Engineer: The target is a bacterial DnaD domain-containing protein, with this sequence: MFFSVEFICSVGIPLSEIAITELGEFCNTFGSELIIEAVNRAIDENAPKWRYIRSILVSWEKKRVKTINDVAALDSQFEISK

The starting binder is an antibody Fv, numbered sequentially along each chain: VH: EVQLQQSGTVLARPGASVKMSCEASGYTFANHALHWLKKRPGQGLEWIGTIFAKYGFISYNQRFKGKAKLTAVTSTSTAYMELSSLTNEDSAVYYCTRPADIPGYGPSFGYWGQGTTLTVSS VL: DIQMTQTTSSLSASLGDRVTISCRASQDISKYLTWYQQKPDGTVKLLIYYTSNLYSGVPSRFSGSGSGTDYSLTISNLEQEDVANYFCQQGYGLPLTFGGGTKLEIK

In silico complex, binder last:
Amino acid sequence: MFFSVEFICSVGIPLSEIAITELGEFCNTFGSELIIEAVNRAIDENAPKWRYIRSILVSWEKKRVKTINDVAALDSQFEISK
Amino acid sequence: EVQLQQSGTVLARPGASVKMSCEASGYTFANHALHWLKKRPGQGLEWIGTIFAKYGFISYNQRFKGKAKLTAVTSTSTAYMELSSLTNEDSAVYYCTRPADIPGYGPSFGYWGQGTTLTVSS
Amino acid sequence: DIQMTQTTSSLSASLGDRVTISCRASQDISKYLTWYQQKPDGTVKLLIYYTSNLYSGVPSRFSGSGSGTDYSLTISNLEQEDVANYFCQQGYGLPLTFGGGTKLEIK
Repeated sequence: MFFSVEFICSVGIPLSEIAITELGEFCNTFGSELIIEAVNRAIDENAPKWRYIRSILVSWEKKRVKTINDVAALDSQFEISK
Repeated sequence: EVQLQQSGTVLARPGASVKMSCEASGYTFANHALHWLKKRPGQGLEWIGTIFAKYGFISYNQRFKGKAKLTAVTSTSTAYMELSSLTNEDSAVYYCTRPADIPGYGPSFGYWGQGTTLTVSS
Repeated sequence: DIQMTQTTSSLSASLGDRVTISCRASQDISKYLTWYQQKPDGTVKLLIYYTSNLYSGVPSRFSGSGSGTDYSLTISNLEQEDVANYFCQQGYGLPLTFGGGTKLEIK
């Protein structure tokens, strides 16, 4: 729990008190590897904000993502469907 | 006691590369972000980027992509920054820093290395 | 990028004075503002985070305020040890950016 808050803030993404509470709930669902991947995607899209990170995590939760391999599989299916 | 010990003064010629180091002690190096900053006289500090060794996380200021390369060796608790294709604009004091242990609010740098002076001259 | 401006580059004041150092952001930074002290020997100390929170070990004569784009560091009852360069940093957005600093001297 505290690790995810410290990681996100320490790399330059500010978290409000409300955002910290929401992140805590996502940490019950996702491991640190997936949280870090969501942060990397937000930075790559020039949207390094909690709101954008949150949108990624909500999407993965709906798609029942459990591991980083699940994310890779989703990316592969998206590329195929284009 | 958290300490960040940086490598010594570097004199370099234009076009060369330099690799400087930041050795950490007093905490678990891999579990904390480490940032690099540039200071030129008469200017404010510039943020170069950050590395979080445990997760292989690296993020750069766009202005320094291609100029700076950040790496880390966790077994020796040492972060490295390589600067390539040096010009006079790279002459500066470079700091490594670690955020203070403050939950939330973005990084506020509580621990600073002593700085590494790089002089690039023809 | 968010520009941080400290228009006063140097200040001279007397022991016991109260001084205020200003820092302005080019856009709203929602109080994600940090103040640092750099002593003449080069050592840097964190003073204040999130506009007004005093970092551990910092004397209470230091205080911070502000919102939006305008922020201030106030030093009350100046002491000789306060001779230093004071600079701000925004933590609202990447890349992180810093003010140019205000050098404080005691006459």

Where does it sit?

Analyst: Over a helical patch of the target that includes F3, F7, S10, V11, I36 and I43, and the loop residues G12, P14, P48 and K49. The heavy-chain CDRs cover mainly the helices, and the light-chain CDRs reach the loops. All structures and binding effects here are computational predictions, with no experimental measurements behind them. Each round is compared with the parent sequence, the best design up to that point.

Engineer: What does the first round, heavy-chain Y55M+F57Y, do?

Analyst: It is predicted to impair binding. In the parent's CDR-H2, Y55 rests against target F3 and I36, while F57 lies among target F7, V11, V39, N40 and I43. The edits remove one ring and add a hydroxyl to the other in mostly nonpolar surroundings. The variant has no reliable placement, and their effects cannot be separated.

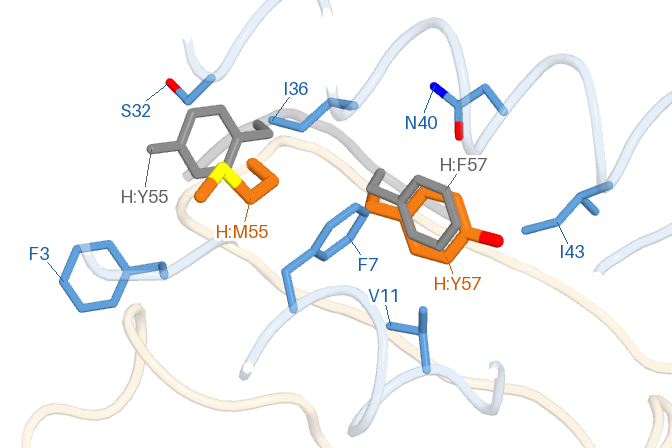
Heavy-chain Y55M+F57Y near target F3, F7, I36 and I43, with old side chains gray, new ones orange and target residues blue. Throughout, dashed lines are the polar contacts of just the one model drawn; a bond that most other predictions lack is treated as absent in the text.

Engineer: And heavy-chain A33I+G104D?

Analyst: That pair is predicted to be very harmful, and its pose is uncertain. A33 in CDR-H1 touches target S10, and G104 in CDR-H3 grazes target V5, C9, L15 and I20. Isoleucine may crowd the serine, or aspartate may put a charge against a greasy surface.

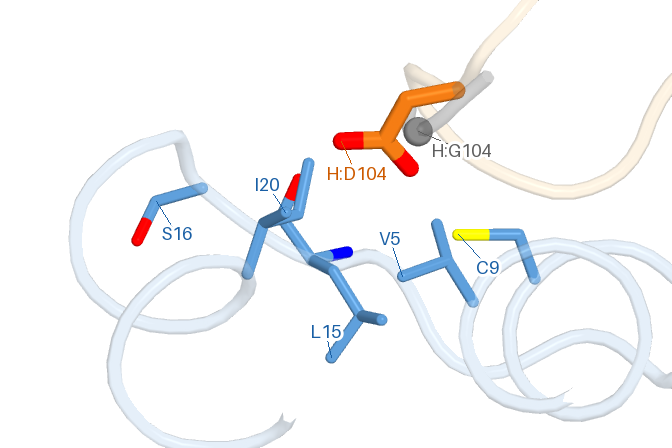
Heavy-chain G104D, laid onto the parent's pose, near target V5, C9, L15 and I20.

Engineer: What about heavy-chain F57H+P107V?

Analyst: Predicted binding is essentially unchanged, so the parent sequence stays. H57 keeps target F7 and V11 and hydrogen-bonds to N40, but loses V39 and I43. In CDR-H3, V107 meets target S10 and G12 as proline does. Light-chain Y92 also loses its packing against target K49. Gains and losses may cancel.

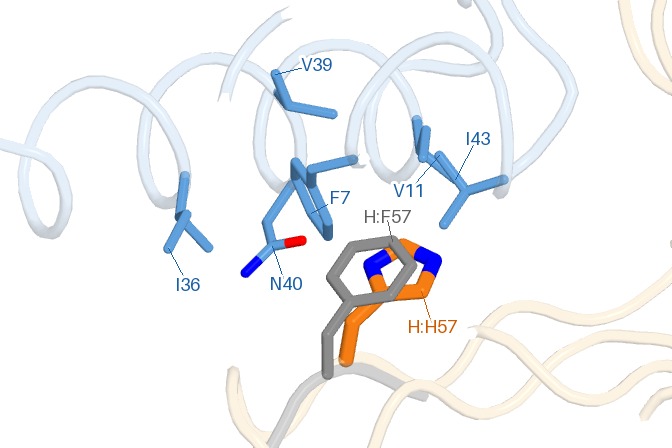
Heavy-chain F57H among target F7, V11, N40 and I43.

Engineer: How does heavy-chain F57Y fare alone?

Analyst: By itself it is predicted to be harmful. No dependable pose emerges, but the only addition is a hydroxyl at the ring's tip. I infer that the patch around target V11, V39 and I43 has no room or suitable partner for it there.

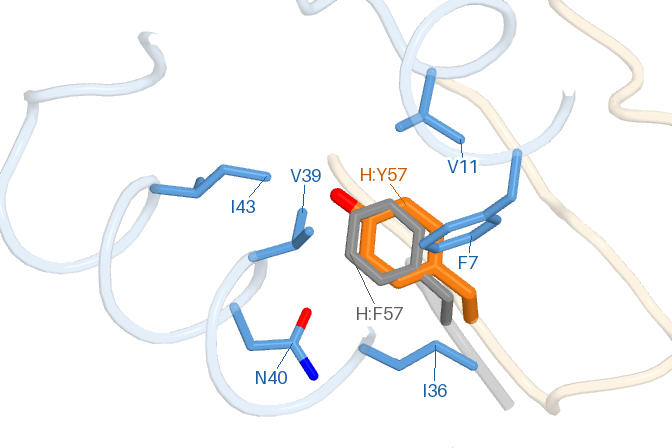
Heavy-chain F57Y among target F7, V11, V39 and I43.

Engineer: Take heavy-chain Y105F + light-chain Y32F.

Analyst: The combination is predicted to be harmless, though no better, and is not kept. Heavy-chain Y105 in CDR-H3 only skims target C9, P14, L15 and E17, while F105 makes a backbone-to-backbone hydrogen bond with L15. Light-chain F32 in CDR-L1 retains the contact with target P14. Neither hydroxyl appears essential.

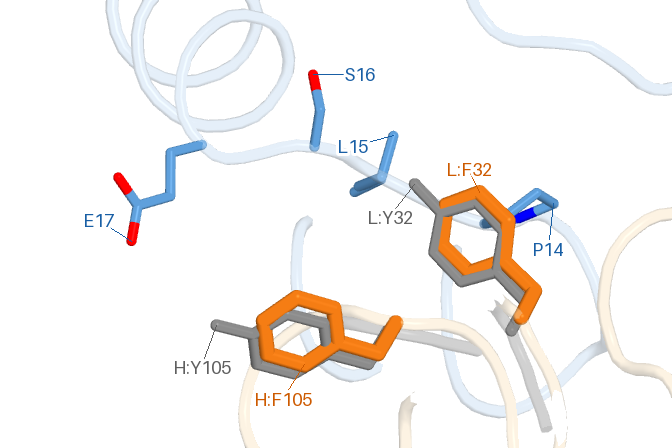
Heavy-chain Y105F + light-chain Y32F beside target P14, L15 and E17.

Engineer: What happens with heavy-chain G106D + light-chain G91F?

Analyst: Together they are predicted to impair binding. Both CDR3 glycines lie close to target P14, with heavy-chain G106 also brushing C9 and L15, and light-chain G91 brushing G12. Side chains could crowd this approach or reshape the loops, but the variant cannot be placed with confidence.

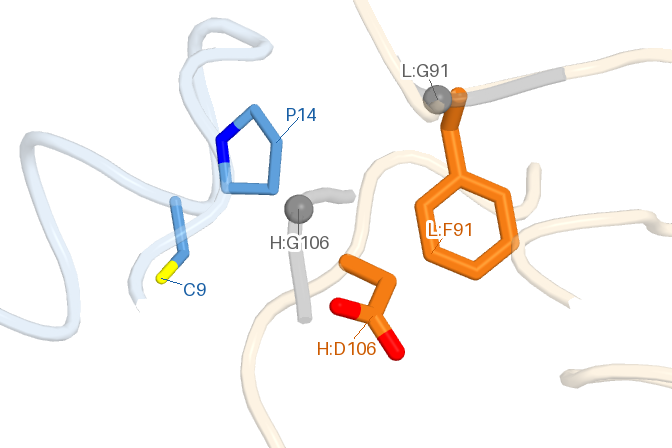
Heavy-chain G106D + light-chain G91F near target C9 and P14.

Engineer: And heavy-chain P99K?

Analyst: The predictions show a large loss of binding. P99 in CDR-H3 sits against target S10, and the lysine variant has no trustworthy pose. Proline is compact and restrains the backbone, so a long, charged replacement may spoil both the fit and the loop's shape.

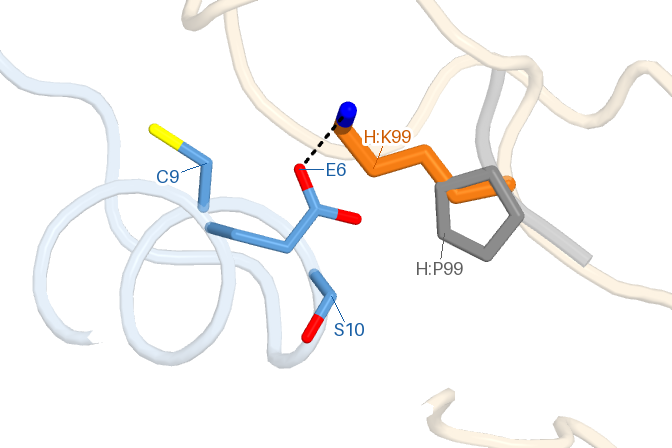
Heavy-chain P99K near target E6, C9 and S10.

Engineer: What about heavy-chain F57Y + light-chain L94I?

Analyst: This is predicted to impair binding severely, leaving the pose unresolved. Light-chain L94 in CDR-L3 contacts target G12 and P48. The setback is larger than with heavy-chain F57Y alone, which suggests that isoleucine, branching nearer the backbone, adds a cost of its own.

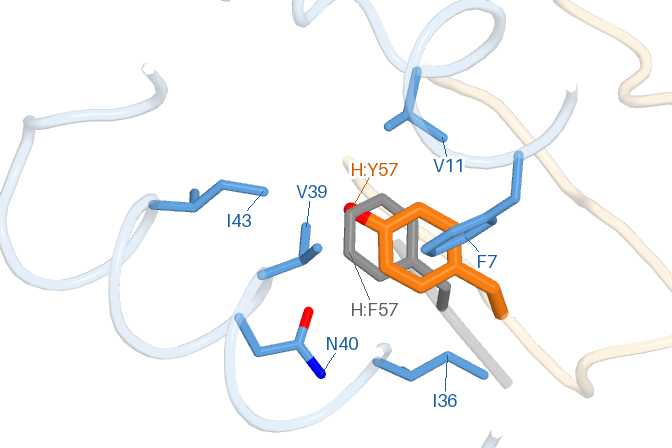
Heavy-chain F57Y near target F7, V11, N40 and I43.

Engineer: How about heavy-chain H35V?

Analyst: It is predicted to be very harmful. H35 in CDR-H1 hydrogen-bonds to the backbone of target S10 and leans against V11. The variant's placement is unclear, but a valine side chain is shorter and cannot make that bond, which probably explains the loss.

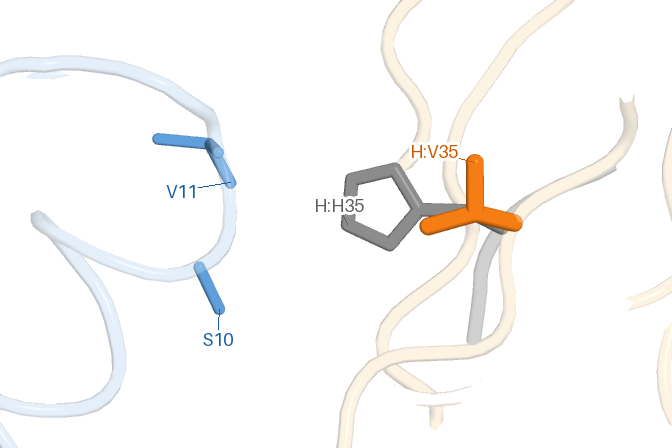
Heavy-chain H35V beside target S10 and V11.

Engineer: What comes of heavy-chain F52Y+Y105F?

Analyst: The pair is predicted to improve binding and becomes the parent sequence. F52 in CDR-H2 contacts target F7. Tyrosine keeps that contact, and also packs against and hydrogen-bonds to target E6, whose carboxylate suits a hydroxyl donor. F105 only skims target C9, P14 and L15. Y52 is the likelier source of the gain, though this round does not isolate it.

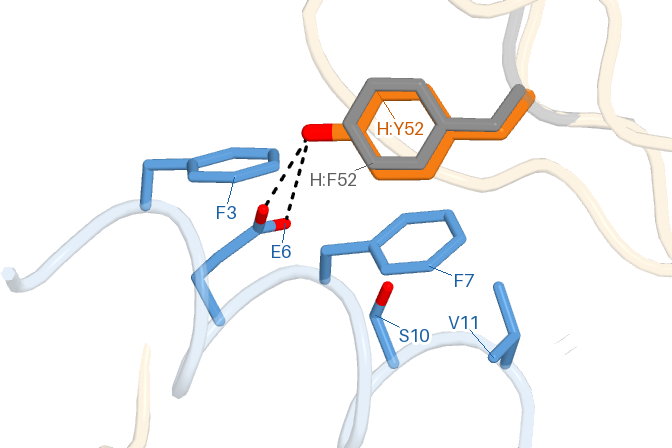
Heavy-chain F52Y near target E6, F7 and S10.

Engineer: And heavy-chain P107V on its own?

Analyst: It is predicted to be helpful, and is carried forward. Proline touches target S10 and G12, whereas valine retains only G12, so the contacts do not explain the gain. The earlier round combining it with heavy-chain F57H may have hidden a benefit, although the parent differs too.

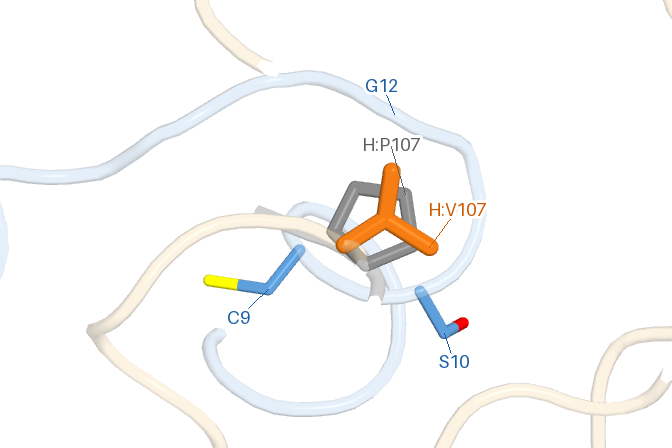
Heavy-chain P107V near target C9, S10 and G12.

Engineer: What does heavy-chain H35M do?

Analyst: Methionine is predicted to impair binding sharply and gives no credible pose. It has more reach than valine, yet it likewise cannot replace histidine's hydrogen bond to the target S10 backbone. Nonpolar bulk alone seems insufficient here.

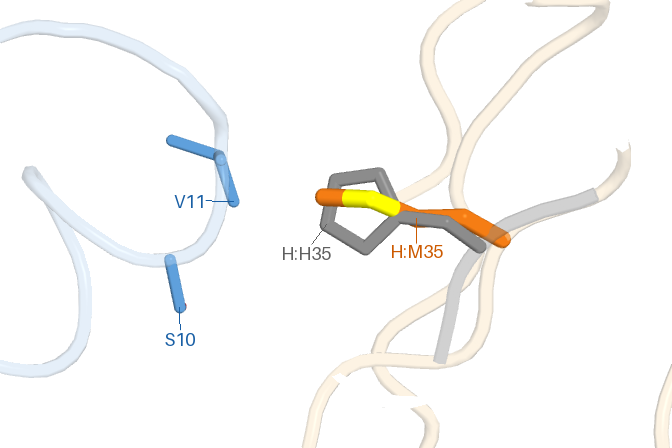
Heavy-chain H35M beside target S10 and V11.

Engineer: What about light-chain S30D+L96I?

Analyst: These edits are predicted to improve binding, and both join the parent sequence. Position 30 in CDR-L1 makes no lasting contact with the target before or after. L96 in CDR-L3 grazes target G12, while I96 has no consistent contact. The contacts offer no explanation, and neither edit can be credited alone.

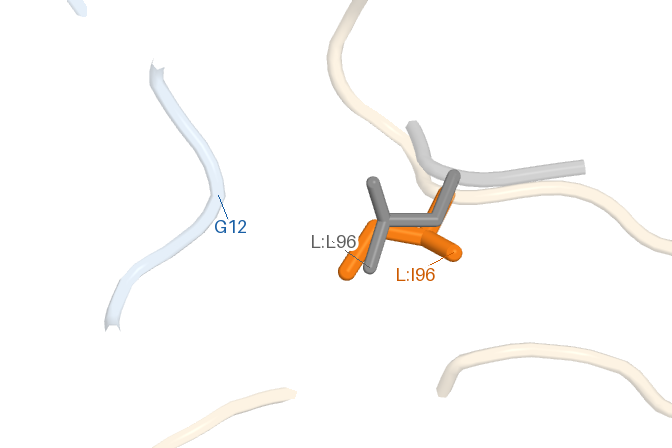
Light-chain L96I near target G12.

Engineer: How does heavy-chain Y52Q+G104M turn out?

Analyst: It is predicted to be strongly harmful. Q52 still touches target F7 but loses both the packing and the hydrogen bond with E6. M104 leans on target I20, where glycine lightly brushes C9, L15 and I20. Losing E6 is a plausible cause, but the added bulk in CDR-H3 may contribute.

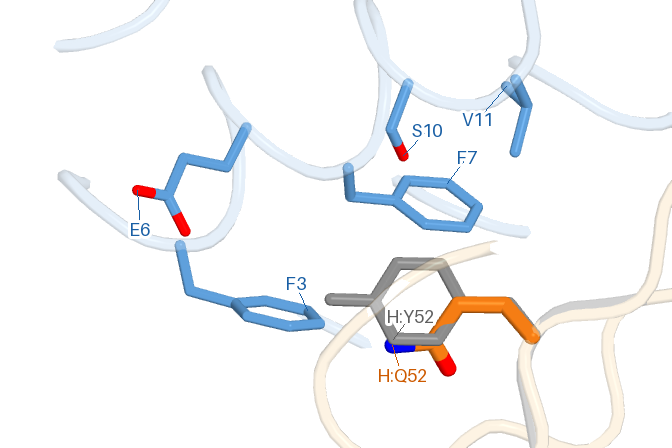
Heavy-chain Y52Q near target E6, F7 and S10.

Engineer: And heavy-chain Y55N?

Analyst: Predicted binding drops steeply. In this parent, Y55 covers target F3, F7 and I36, and the smaller asparagine loses F3. Heavy-chain Y52 also loses its hydrogen bond to target E6. It gains contact with target S10, and heavy-chain A33 gains a backbone hydrogen bond to S10 and contact with V11, but these do not compensate. The large ring probably both covers the nonpolar patch and helps position the loop.

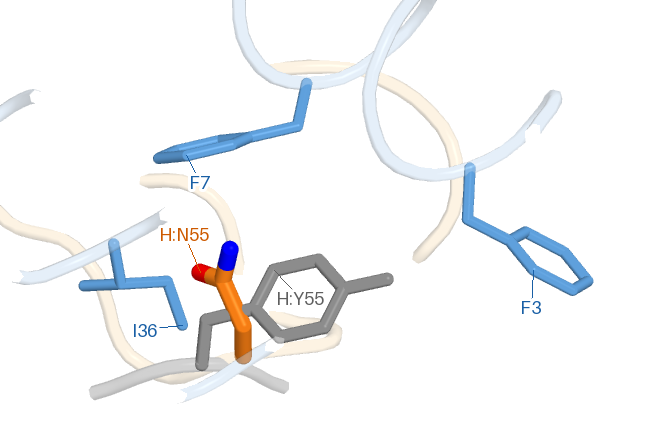
Heavy-chain Y55N beside target F3, F7 and I36.

Engineer: What is the result of heavy-chain F57Y+P103Y?

Analyst: That combination is predicted to impair binding greatly. Y57 keeps target F7, V11 and I43 but loses V39 and N40, consistent with a poorer fit for the hydroxyl-bearing ring. In CDR-H3, position 103 trades contact with target M1 for E6, and its share of the loss is unknown.

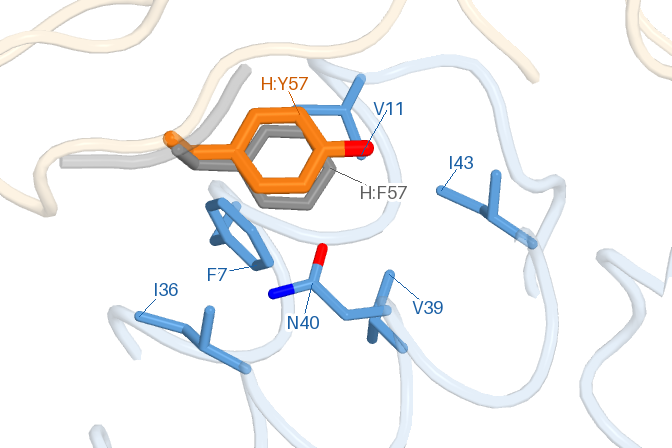
Heavy-chain F57Y among target F7, V11, V39, N40 and I43.

Engineer: What about heavy-chain Y52G + light-chain Y92S?

Analyst: Those are predicted to be very harmful. Heavy-chain G52 loses target E6 and scarcely reaches F7. In CDR-L3, light-chain Y92 lies against target K49 and hydrogen-bonds to it through the backbone, whereas S92 merely grazes P14. Heavy-chain N31 picks up target F3 and H32 bonds to E6, but heavy-chain T50 loses V11 and light-chain L94 loses I43. Removing both rings seems to shift the interface.

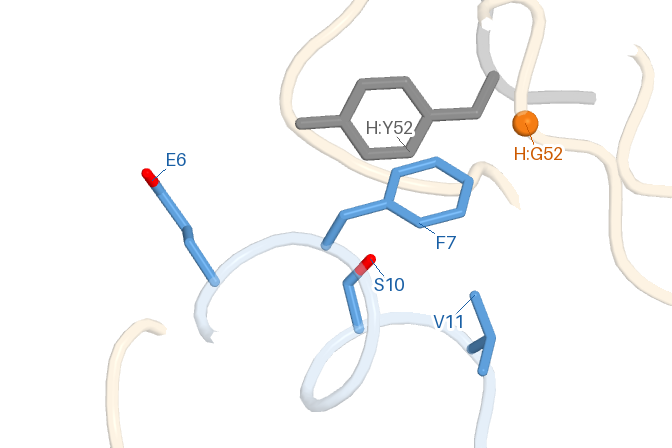
Heavy-chain Y52G near target E6, F7 and V11.

Engineer: And heavy-chain P99D + light-chain G93T?

Analyst: A large loss of binding is predicted, with no reliable pose. Heavy-chain P99 rests against target S10, and light-chain G93 in CDR-L3 just reaches K49. As with lysine, a charged residue may be a poor substitute for the proline, though threonine could also disturb its own loop.

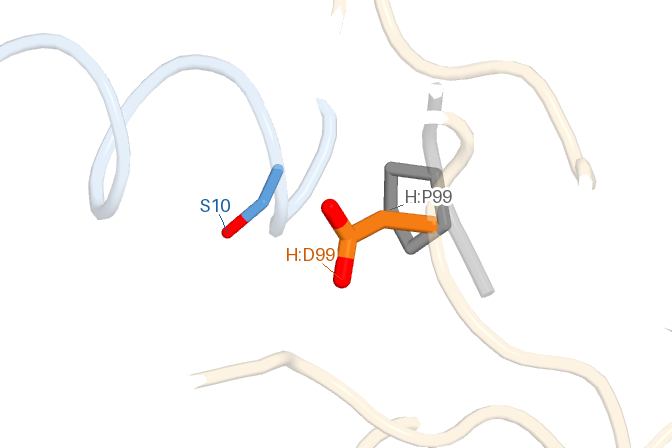
Heavy-chain P99D beside target S10.

Engineer: Which design comes out best overall?

Analyst: The one with heavy-chain F52Y+Y105F+P107V and light-chain S30D+L96I. It is predicted to bind far better than the start, with a confidently modelled interface. Its sequence is: VH: EVQLQQSGTVLARPGASVKMSCEASGYTFANHALHWLKKRPGQGLEWIGTIYAKYGFISYNQRFKGKAKLTAVTSTSTAYMELSSLTNEDSAVYYCTRPADIPGFGVSFGYWGQGTTLTVSS VL: DIQMTQTTSSLSASLGDRVTISCRASQDIDKYLTWYQQKPDGTVKLLIYYTSNLYSGVPSRFSGSGSGTDYSLTISNLEQEDVANYFCQQGYGLPITFGGGTKLEIK

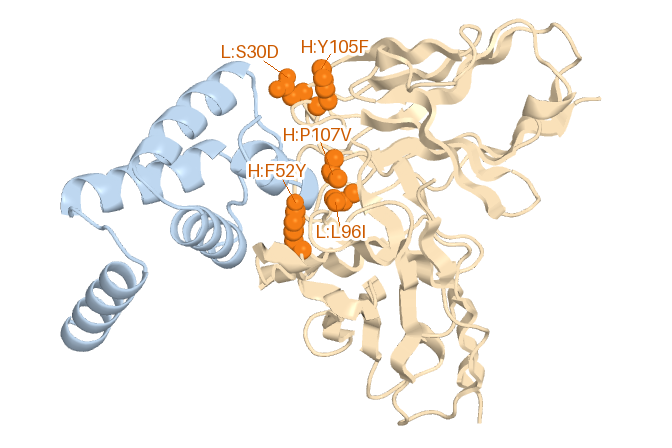
The whole final complex, with the target pale blue, the binder pale orange and side chains that differ from the start as orange spheres.

Engineer: So what does this target want from a binder?

Analyst: The predictions favor CDR-H2 rings over its helices: tyrosine at heavy-chain 52 to meet target F7 and bond to E6, tyrosine at 55 across F3, F7 and I36, and phenylalanine at 57 between F7, V11, V39 and I43. Histidine at 57 is tolerated in one combination. Around target S10 to G12, they favor heavy-chain H35 for its hydrogen bond, proline at 99 and valine at 107. Light-chain Y92 and L94 cover the loop at target P48 and K49, and either tyrosine or phenylalanine at light-chain 32 appears to suit P14.

They disfavor tyrosine at heavy-chain 57, nonpolar replacements at 35, charge at 99 and small side chains in place of the contacting rings. Enlarging heavy-chain A33, G104 or G106, or light-chain G91 or G93, also looks risky, though that evidence comes only from paired edits.